Nanobody substitutions against a MerR family transcriptional regulator

The target, a MerR family regulator from Pseudomonadota: MIEGNPQPLAIASKVLAPDTLSALRRHPYHLVGWRIADRWAFDQPERLRALEAEGEILVLIRLLEQQQIEHEALLDSVEEQRAGMSPTEVLFQRGIELRL

The starting nanobody: QVQLQESGGGLVQPGGSLRLSCAASGLTSSTRFMGWFRQAPGKEREFVAMIYVGNDFEDYADSVKGRFTISRDNGKNTVYLQMDSLKPEDTAVYYCAAYSFNRDASGPRELHPSWGQGTQVTVSS

The site centered on a helical stretch of the target, where I57, L58, I61 and L64 formed a hydrophobic patch bordered by R62, E65 and Q68. The binder covered the patch with F33 from CDR1, framework F47, M50 and F57 from CDR2, and Y99 and L111 from CDR3, while its R32 and R103 formed salt bridges with target E65. Numbering is sequential along each chain and follows no antibody scheme. All structures and binding outcomes here are predictions from modeled complexes, not measurements.

1. The first mutant was R109I, in CDR3, where the arginine lay against target R62 and made a backbone hydrogen bond to it. The change seemed to help predicted binding, and it became the incumbent. Isoleucine kept the packing on R62 without the hydrogen bond, and binder F57 lost touch with target I61. Removing a positive charge from beside another arginine probably accounted for the gain.

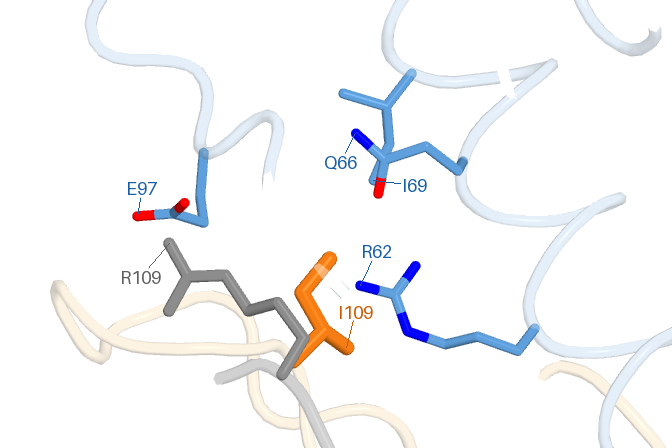
R109I near target R62, Q66, I69 and E97, with the old side chain gray, the new one orange and target residues blue. Dashes in these pictures mark polar contacts in a single prediction; the description keeps to bonds found in a majority of the models.

2. In Y52Q/F101V/P108G, the CDR2 tyrosine had hydrogen-bonded to target Q68, while in CDR3 the phenylalanine had covered I61, R62 and E65 and the proline had grazed the target's C-terminal end. The modeled binder outperformed the incumbent, and all three substitutions were carried forward. Q52 and G108 made only glancing contacts, and V101 rested on E65. Binder F57 regained target I61 and I109 reached I69, though D56 left H27. Smaller side chains may have let their neighbors settle closer.

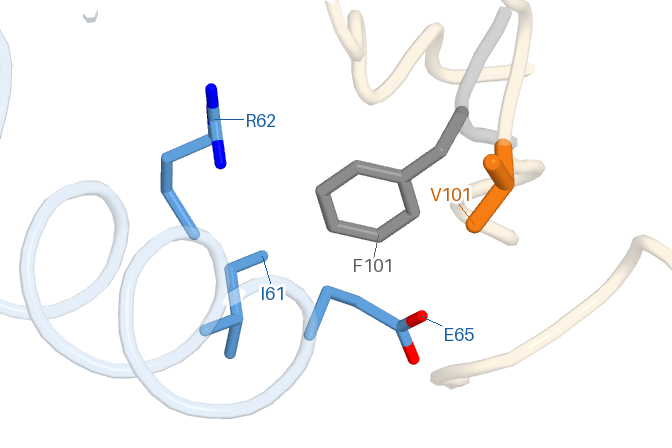
F101V with target I61, R62 and E65.

3. F33W/Y99K/L111F replaced binder residues that converged on target I61, with F33 also touching L64 and E65, Y99 touching L58, and L111 touching R62. The combination was expected to lower affinity sharply. No reliable pose emerged. Larger rings and a lysine could each have been awkward in this hydrophobic center.

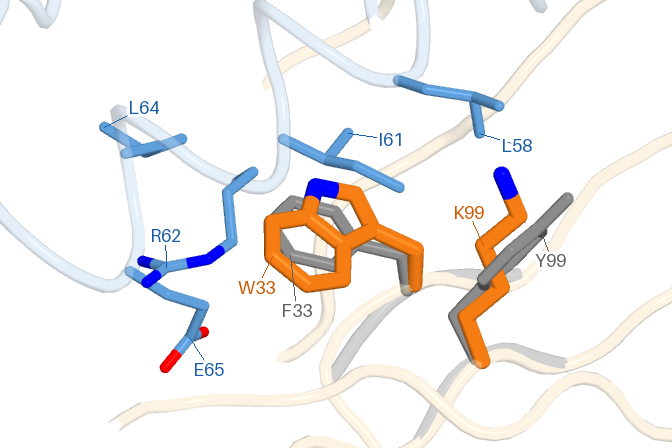
F33W and Y99K, with the mutant laid onto the earlier pose beside target L58, I61, R62, L64 and E65.

4. Y99F/V101L/I109R altered CDR3, where Y99 sat on target L58 and I61, V101 on E65, and I109 along R62, Q66 and I69. These changes seemed to hurt predicted binding badly. F99 kept the tyrosine's contacts and L101 moved to R62, but R109 reached only R62. Binder F57 lost target Y29, I57 and I61, which new hydrogen bonds from Q52 to E65 and Q68 evidently did not offset. The returning positive charge was a plausible contributor.

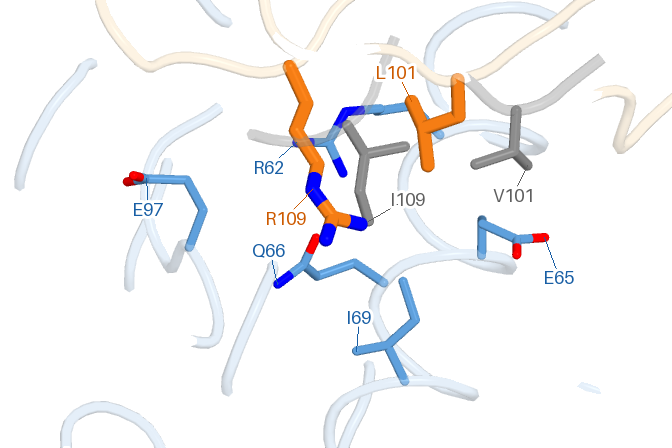
I109R and V101L with target R62, E65, Q66, I69 and E97.

5. L111I exchanged the CDR3 leucine on target I61 and R62 for its isomer. The modeled binder fell far short of the incumbent. Isoleucine touched the same residues, and the only loss was between binder F57 and target I61. That contact had also vanished in mutant 1, which improved, so the contacts did not explain the drop.

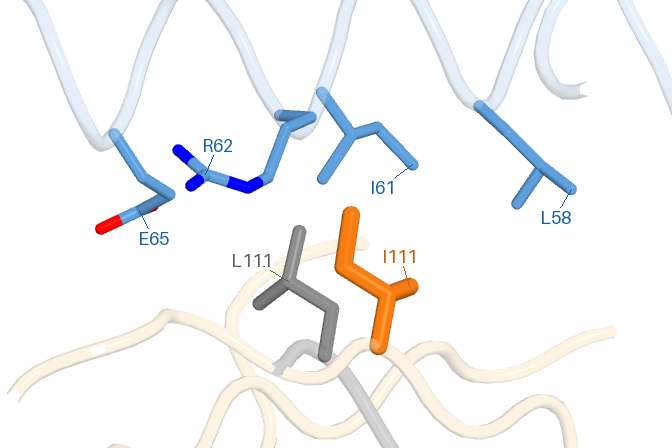
L111I with target L58, I61, R62 and E65.

6. F57Y added a hydroxyl to the CDR2 ring that spanned target P28, Y29, I57, L60, I61 and L64. It was expected to lower affinity. Tyrosine held on to just P28 and L64. The hydroxyl was probably hard to accommodate in this largely nonpolar hollow, keeping the ring from seating fully.

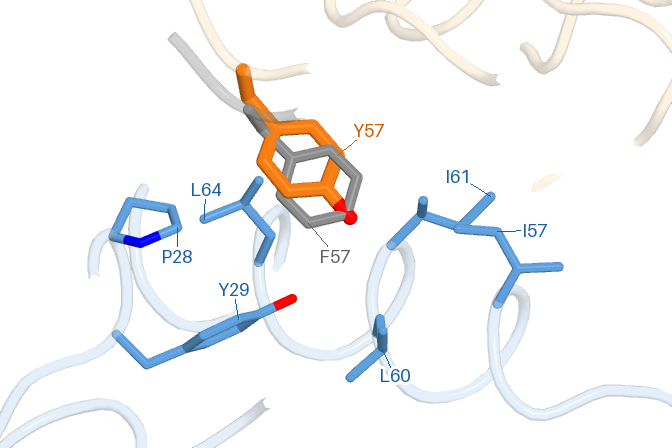
F57Y with target P28, Y29, I57, L60, I61 and L64.

7. F57Q/S106M/G108R replaced the same ring, along with CDR3 residues that only brushed target E97. The changes seemed very damaging to predicted binding. Q57 merely skimmed H27 and P28, and M106 remained peripheral. R108 lay against E97 but also came near target R47, a like charge. Emptying the hollow was the likeliest cause, though it was not isolated.

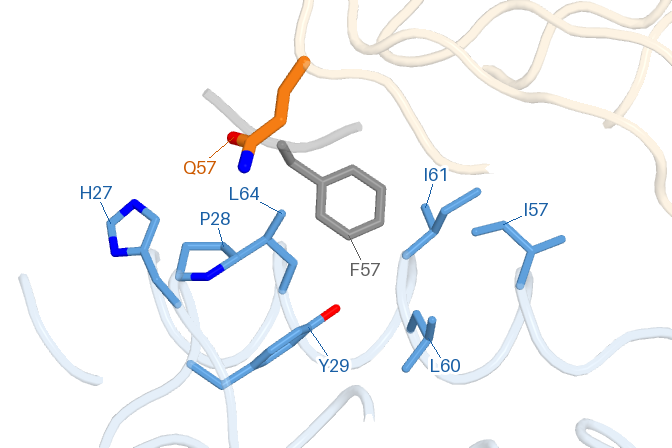
F57Q with target H27, P28, Y29, I57, L60, I61 and L64.

8. R32Y/Y99D/I109V changed the CDR1 arginine paired with target E65, the tyrosine on L58 and I61, and the isoleucine along R62, Q66 and I69. In the model, the binder badly underperformed the incumbent. It adopted a different pose, with Y32 on target V32, H71 and L74, D99 hydrogen-bonded to H30, and V109 on E72. Losing a salt bridge while bringing a carboxylate to the hydrophobic patch presumably disfavored the original arrangement.

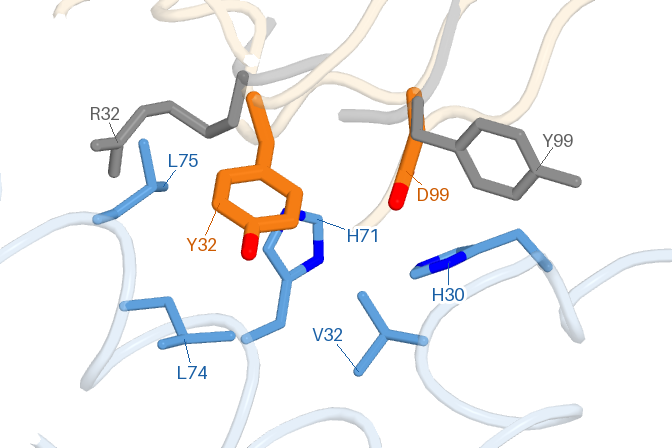
R32Y and Y99D, with the old binder laid onto the new pose beside target H30, V32, H71, L74 and L75.

9. Q52Y restored the starting tyrosine in CDR2, where glutamine had only lightly touched target L64 and Q68. It was expected to reduce affinity greatly. The ring packed on L64 but did not recover its earlier hydrogen bond to Q68. This suggested that the smaller, flexible glutamine suited this edge better and had contributed to the gain in mutant 2.

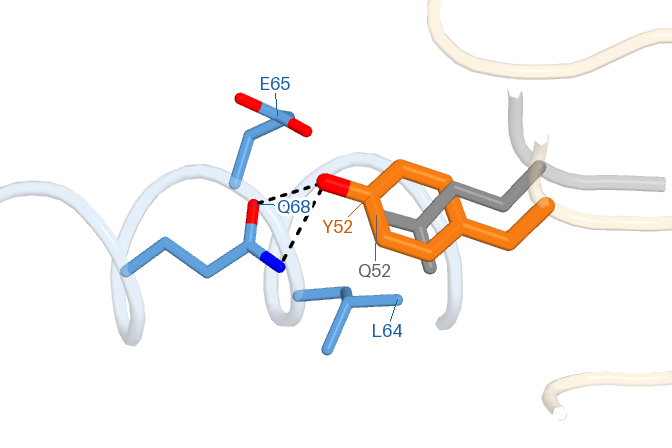
Q52Y with target L64, E65 and Q68.

10. V101S/R103N/L111A shortened or made polar the CDR3 side chains at V101 on target E65, R103 at the fringe of I69, and L111 on I61 and R62. The changes seemed to hurt predicted binding severely. S101 and N103 had no stable contacts, and A111 just reached E65. The pose shifted, with binder F33 gaining target I57 and L60 and R32 losing its salt bridge to E65. CDR3 had probably lost the nonpolar bulk that held it in register.

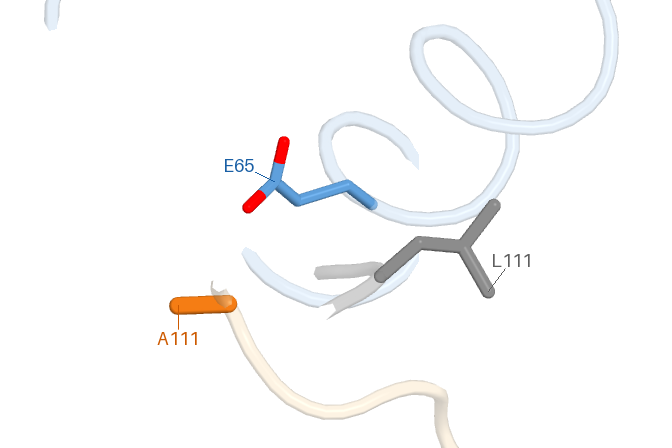
L111A, with the old binder laid onto the new pose beside target E65.

11. Y99F/D104S/I109R revisited the tyrosine on target L58 and I61 and the isoleucine on R62, Q66 and I69, and changed a CDR3 aspartate with no lasting target contact. The modeled binder was far behind the incumbent. F99 kept only L58, R109 kept only R62, and S104 stayed clear of the target. As in mutant 4, binder F57 lost target Y29, I57 and I61. That pointed to the shared Y99F/I109R pair without distinguishing between them.

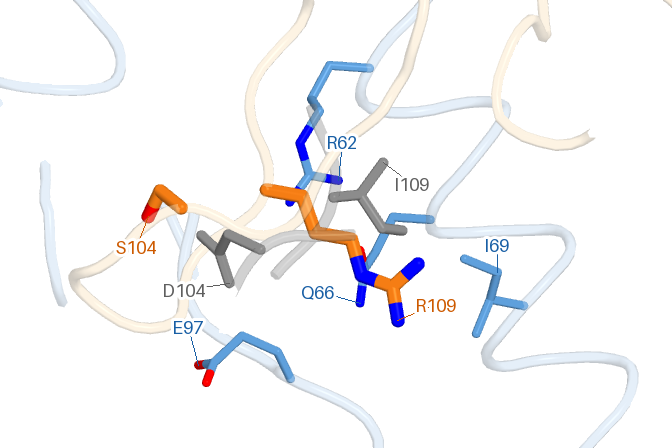
I109R and D104S with target R62, Q66, I69 and E97.

12. Y99L put an aliphatic side chain in place of the binder ring on target L58 and I61. It was expected to weaken affinity drastically. The complex could not be placed with confidence. Hydrophobicity alone was apparently insufficient here, and the tyrosine's size or shape may have supported both the interface and the base of CDR3.

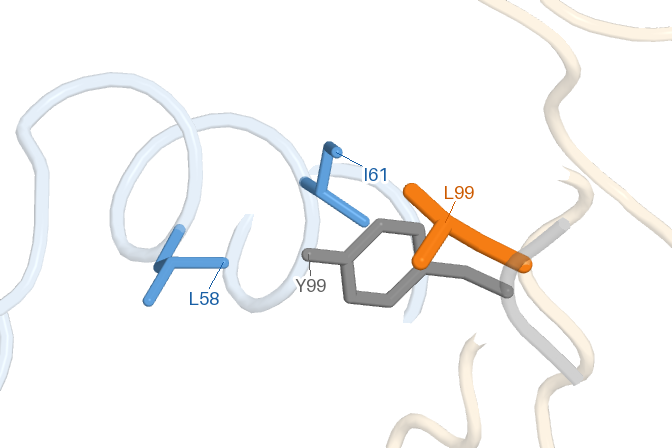
Y99L with target L58 and I61.

13. R103M removed the charge from a CDR3 residue that by then only grazed target I69. The change seemed to make little difference to predicted binding, and it was not kept. Methionine found no steady partner. The arginine's original salt bridge to E65 was already gone, so there was probably little to lose.

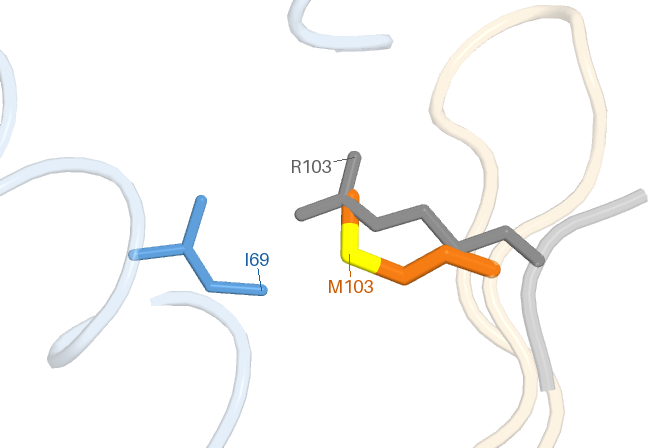
R103M with target I69.

14. F57H/I109L/L111F changed the binder's ring in the hollow by target P28 and Y29, its isoleucine along R62, Q66 and I69, and its leucine on I61 and R62. The modeled binder did much worse than the incumbent. It docked differently, with F111 on Y29, L60, I61 and L64, where F57 had been. H57 hydrogen-bonded to the backbone of target E54, and L109 made only faint contacts. The hollow may have favored the new phenylalanine over the more polar histidine.

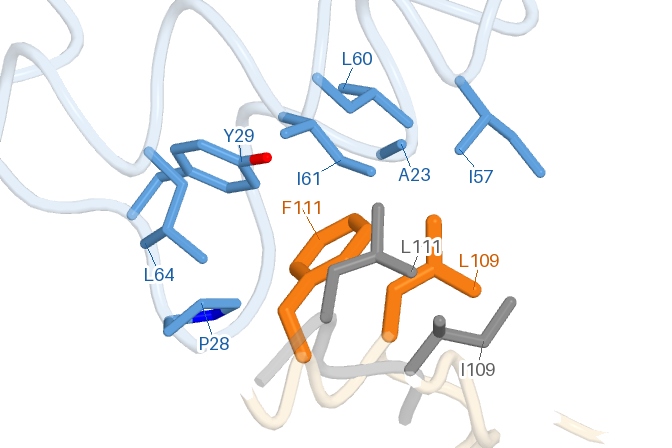
L111F and I109L, with the old binder laid onto the new pose beside target A23, P28, Y29, I57, L60, I61 and L64.

15. F33D/Y99R/G108D introduced charges at the binder's ring on target I61, L64 and E65, its ring on L58 and I61, and its glycine near E97. A steep fall in affinity was expected. No convincing pose was found. Burying charges against the hydrophobic patch, with aspartates near target glutamates, was probably too costly.

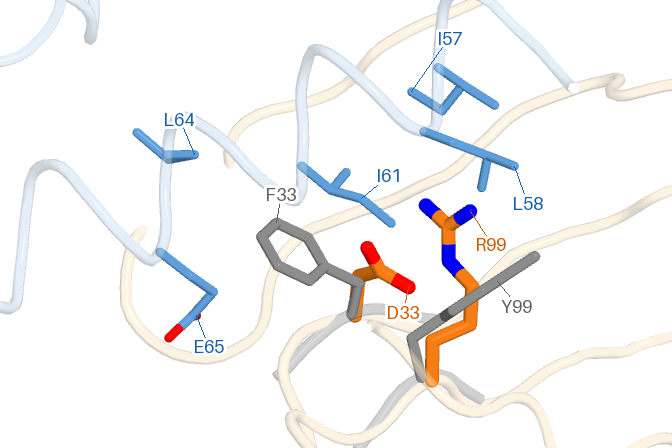
Y99R and F33D, with the mutant laid onto the earlier pose beside target I57, L58, I61, L64 and E65.

16. F33Y/N55G/L111I changed the CDR1 ring on target I61, L64 and E65, a CDR2 asparagine with no stable target contact, and the leucine on I61 and R62. The combination seemed to help predicted binding, and it became the incumbent. Y33 kept its packing and added a hydrogen bond to E65, G55 stayed off the target, and I111 matched the leucine's contacts. Binder D56 regained target H27, R103 hydrogen-bonded to the G95 backbone, and I109 reached E65, against which R32 no longer packed. The new hydroxyl was an attractive but unisolated explanation. Since L111I alone had fared so poorly, its effect apparently depended on its companions or was outweighed by them.

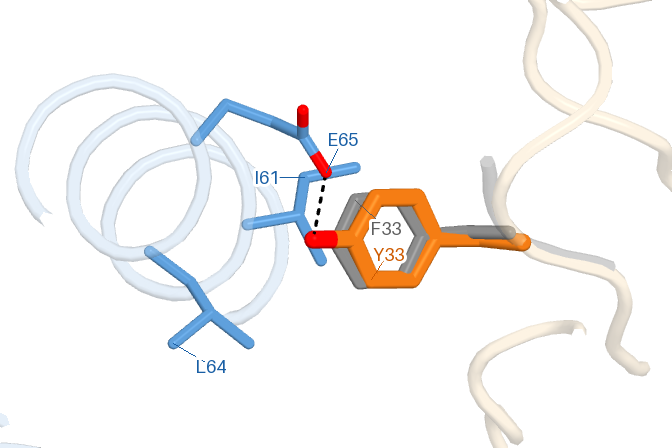
F33Y with target I61, L64 and E65.

17. Y33R/Y99I/R103K replaced the binder tyrosine on target I61, L64 and E65, the tyrosine on L58 and I61, and the arginine contacting I69 and G95. The modeled binder fell well below the incumbent, by a large margin. It had no dependable pose. Loss of both central rings was the probable cause, consistent with Y99L.

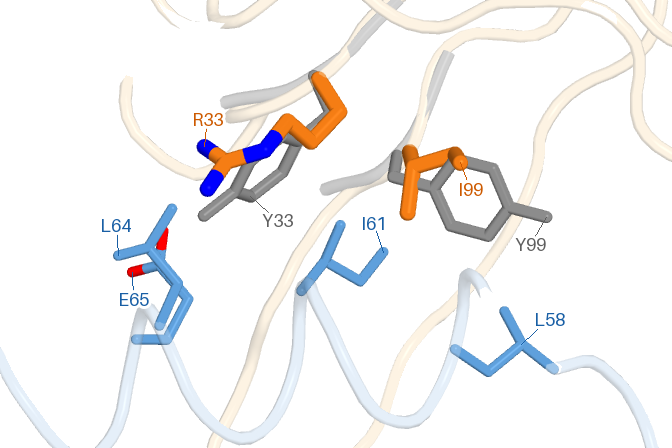
Y33R and Y99I, with the mutant laid onto the earlier pose beside target L58, I61, L64 and E65.

The best design was mutant 16, carrying F33Y/Y52Q/N55G/F101V/P108G/R109I/L111I. It had a confidently modeled interface and was predicted to bind far better than the starting nanobody.

Its sequence: QVQLQESGGGLVQPGGSLRLSCAASGLTSSTRYMGWFRQAPGKEREFVAMIQVGGDFEDYADSVKGRFTISRDNGKNTVYLQMDSLKPEDTAVYYCAAYSVNRDASGGIEIHPSWGQGTQVTVSS

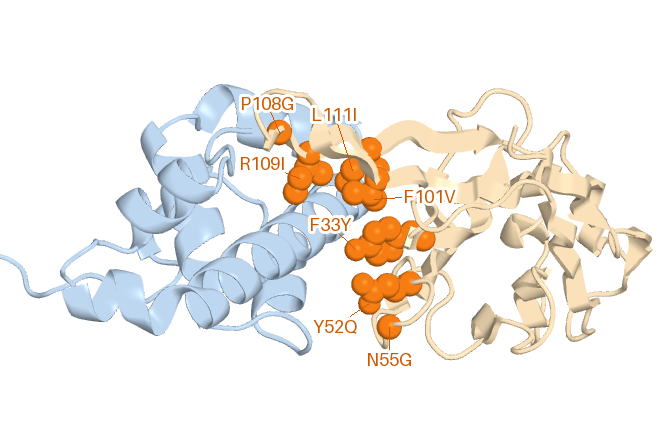
The final complex, with the target pale blue, the binder pale orange and side chains that differ from the start as orange spheres.

The predictions favored a binder that covered target I57, L58, I61 and L64 with well-fitted hydrophobic side chains. They preferred phenylalanine at binder position 57, reaching to target P28 and Y29, and tyrosine at 99, over L58 and I61. Position 33 suited a ring of similar size, with tyrosine also able to hydrogen-bond to E65. Binder F37, F47 and M50 covered target I57, and position 111 suited leucine or, in the final context, isoleucine.

Around the rim, the models favored isoleucine at binder position 109, along target R62, Q66 and I69, and glutamine at 52. The best design also kept R32 paired with target E65 and a compact valine at 101, while position 103 tolerated methionine when tested.

The predictions argued against polar replacements at binder position 57, arginine at 109 and nonaromatic residues at 99. Combinations that put charge at 33 or 99, or phenylalanine or alanine at 111, also fared badly. Like-charge approaches remained untested between binder D59, D62 and K65 and target E56, D19 and R26, respectively.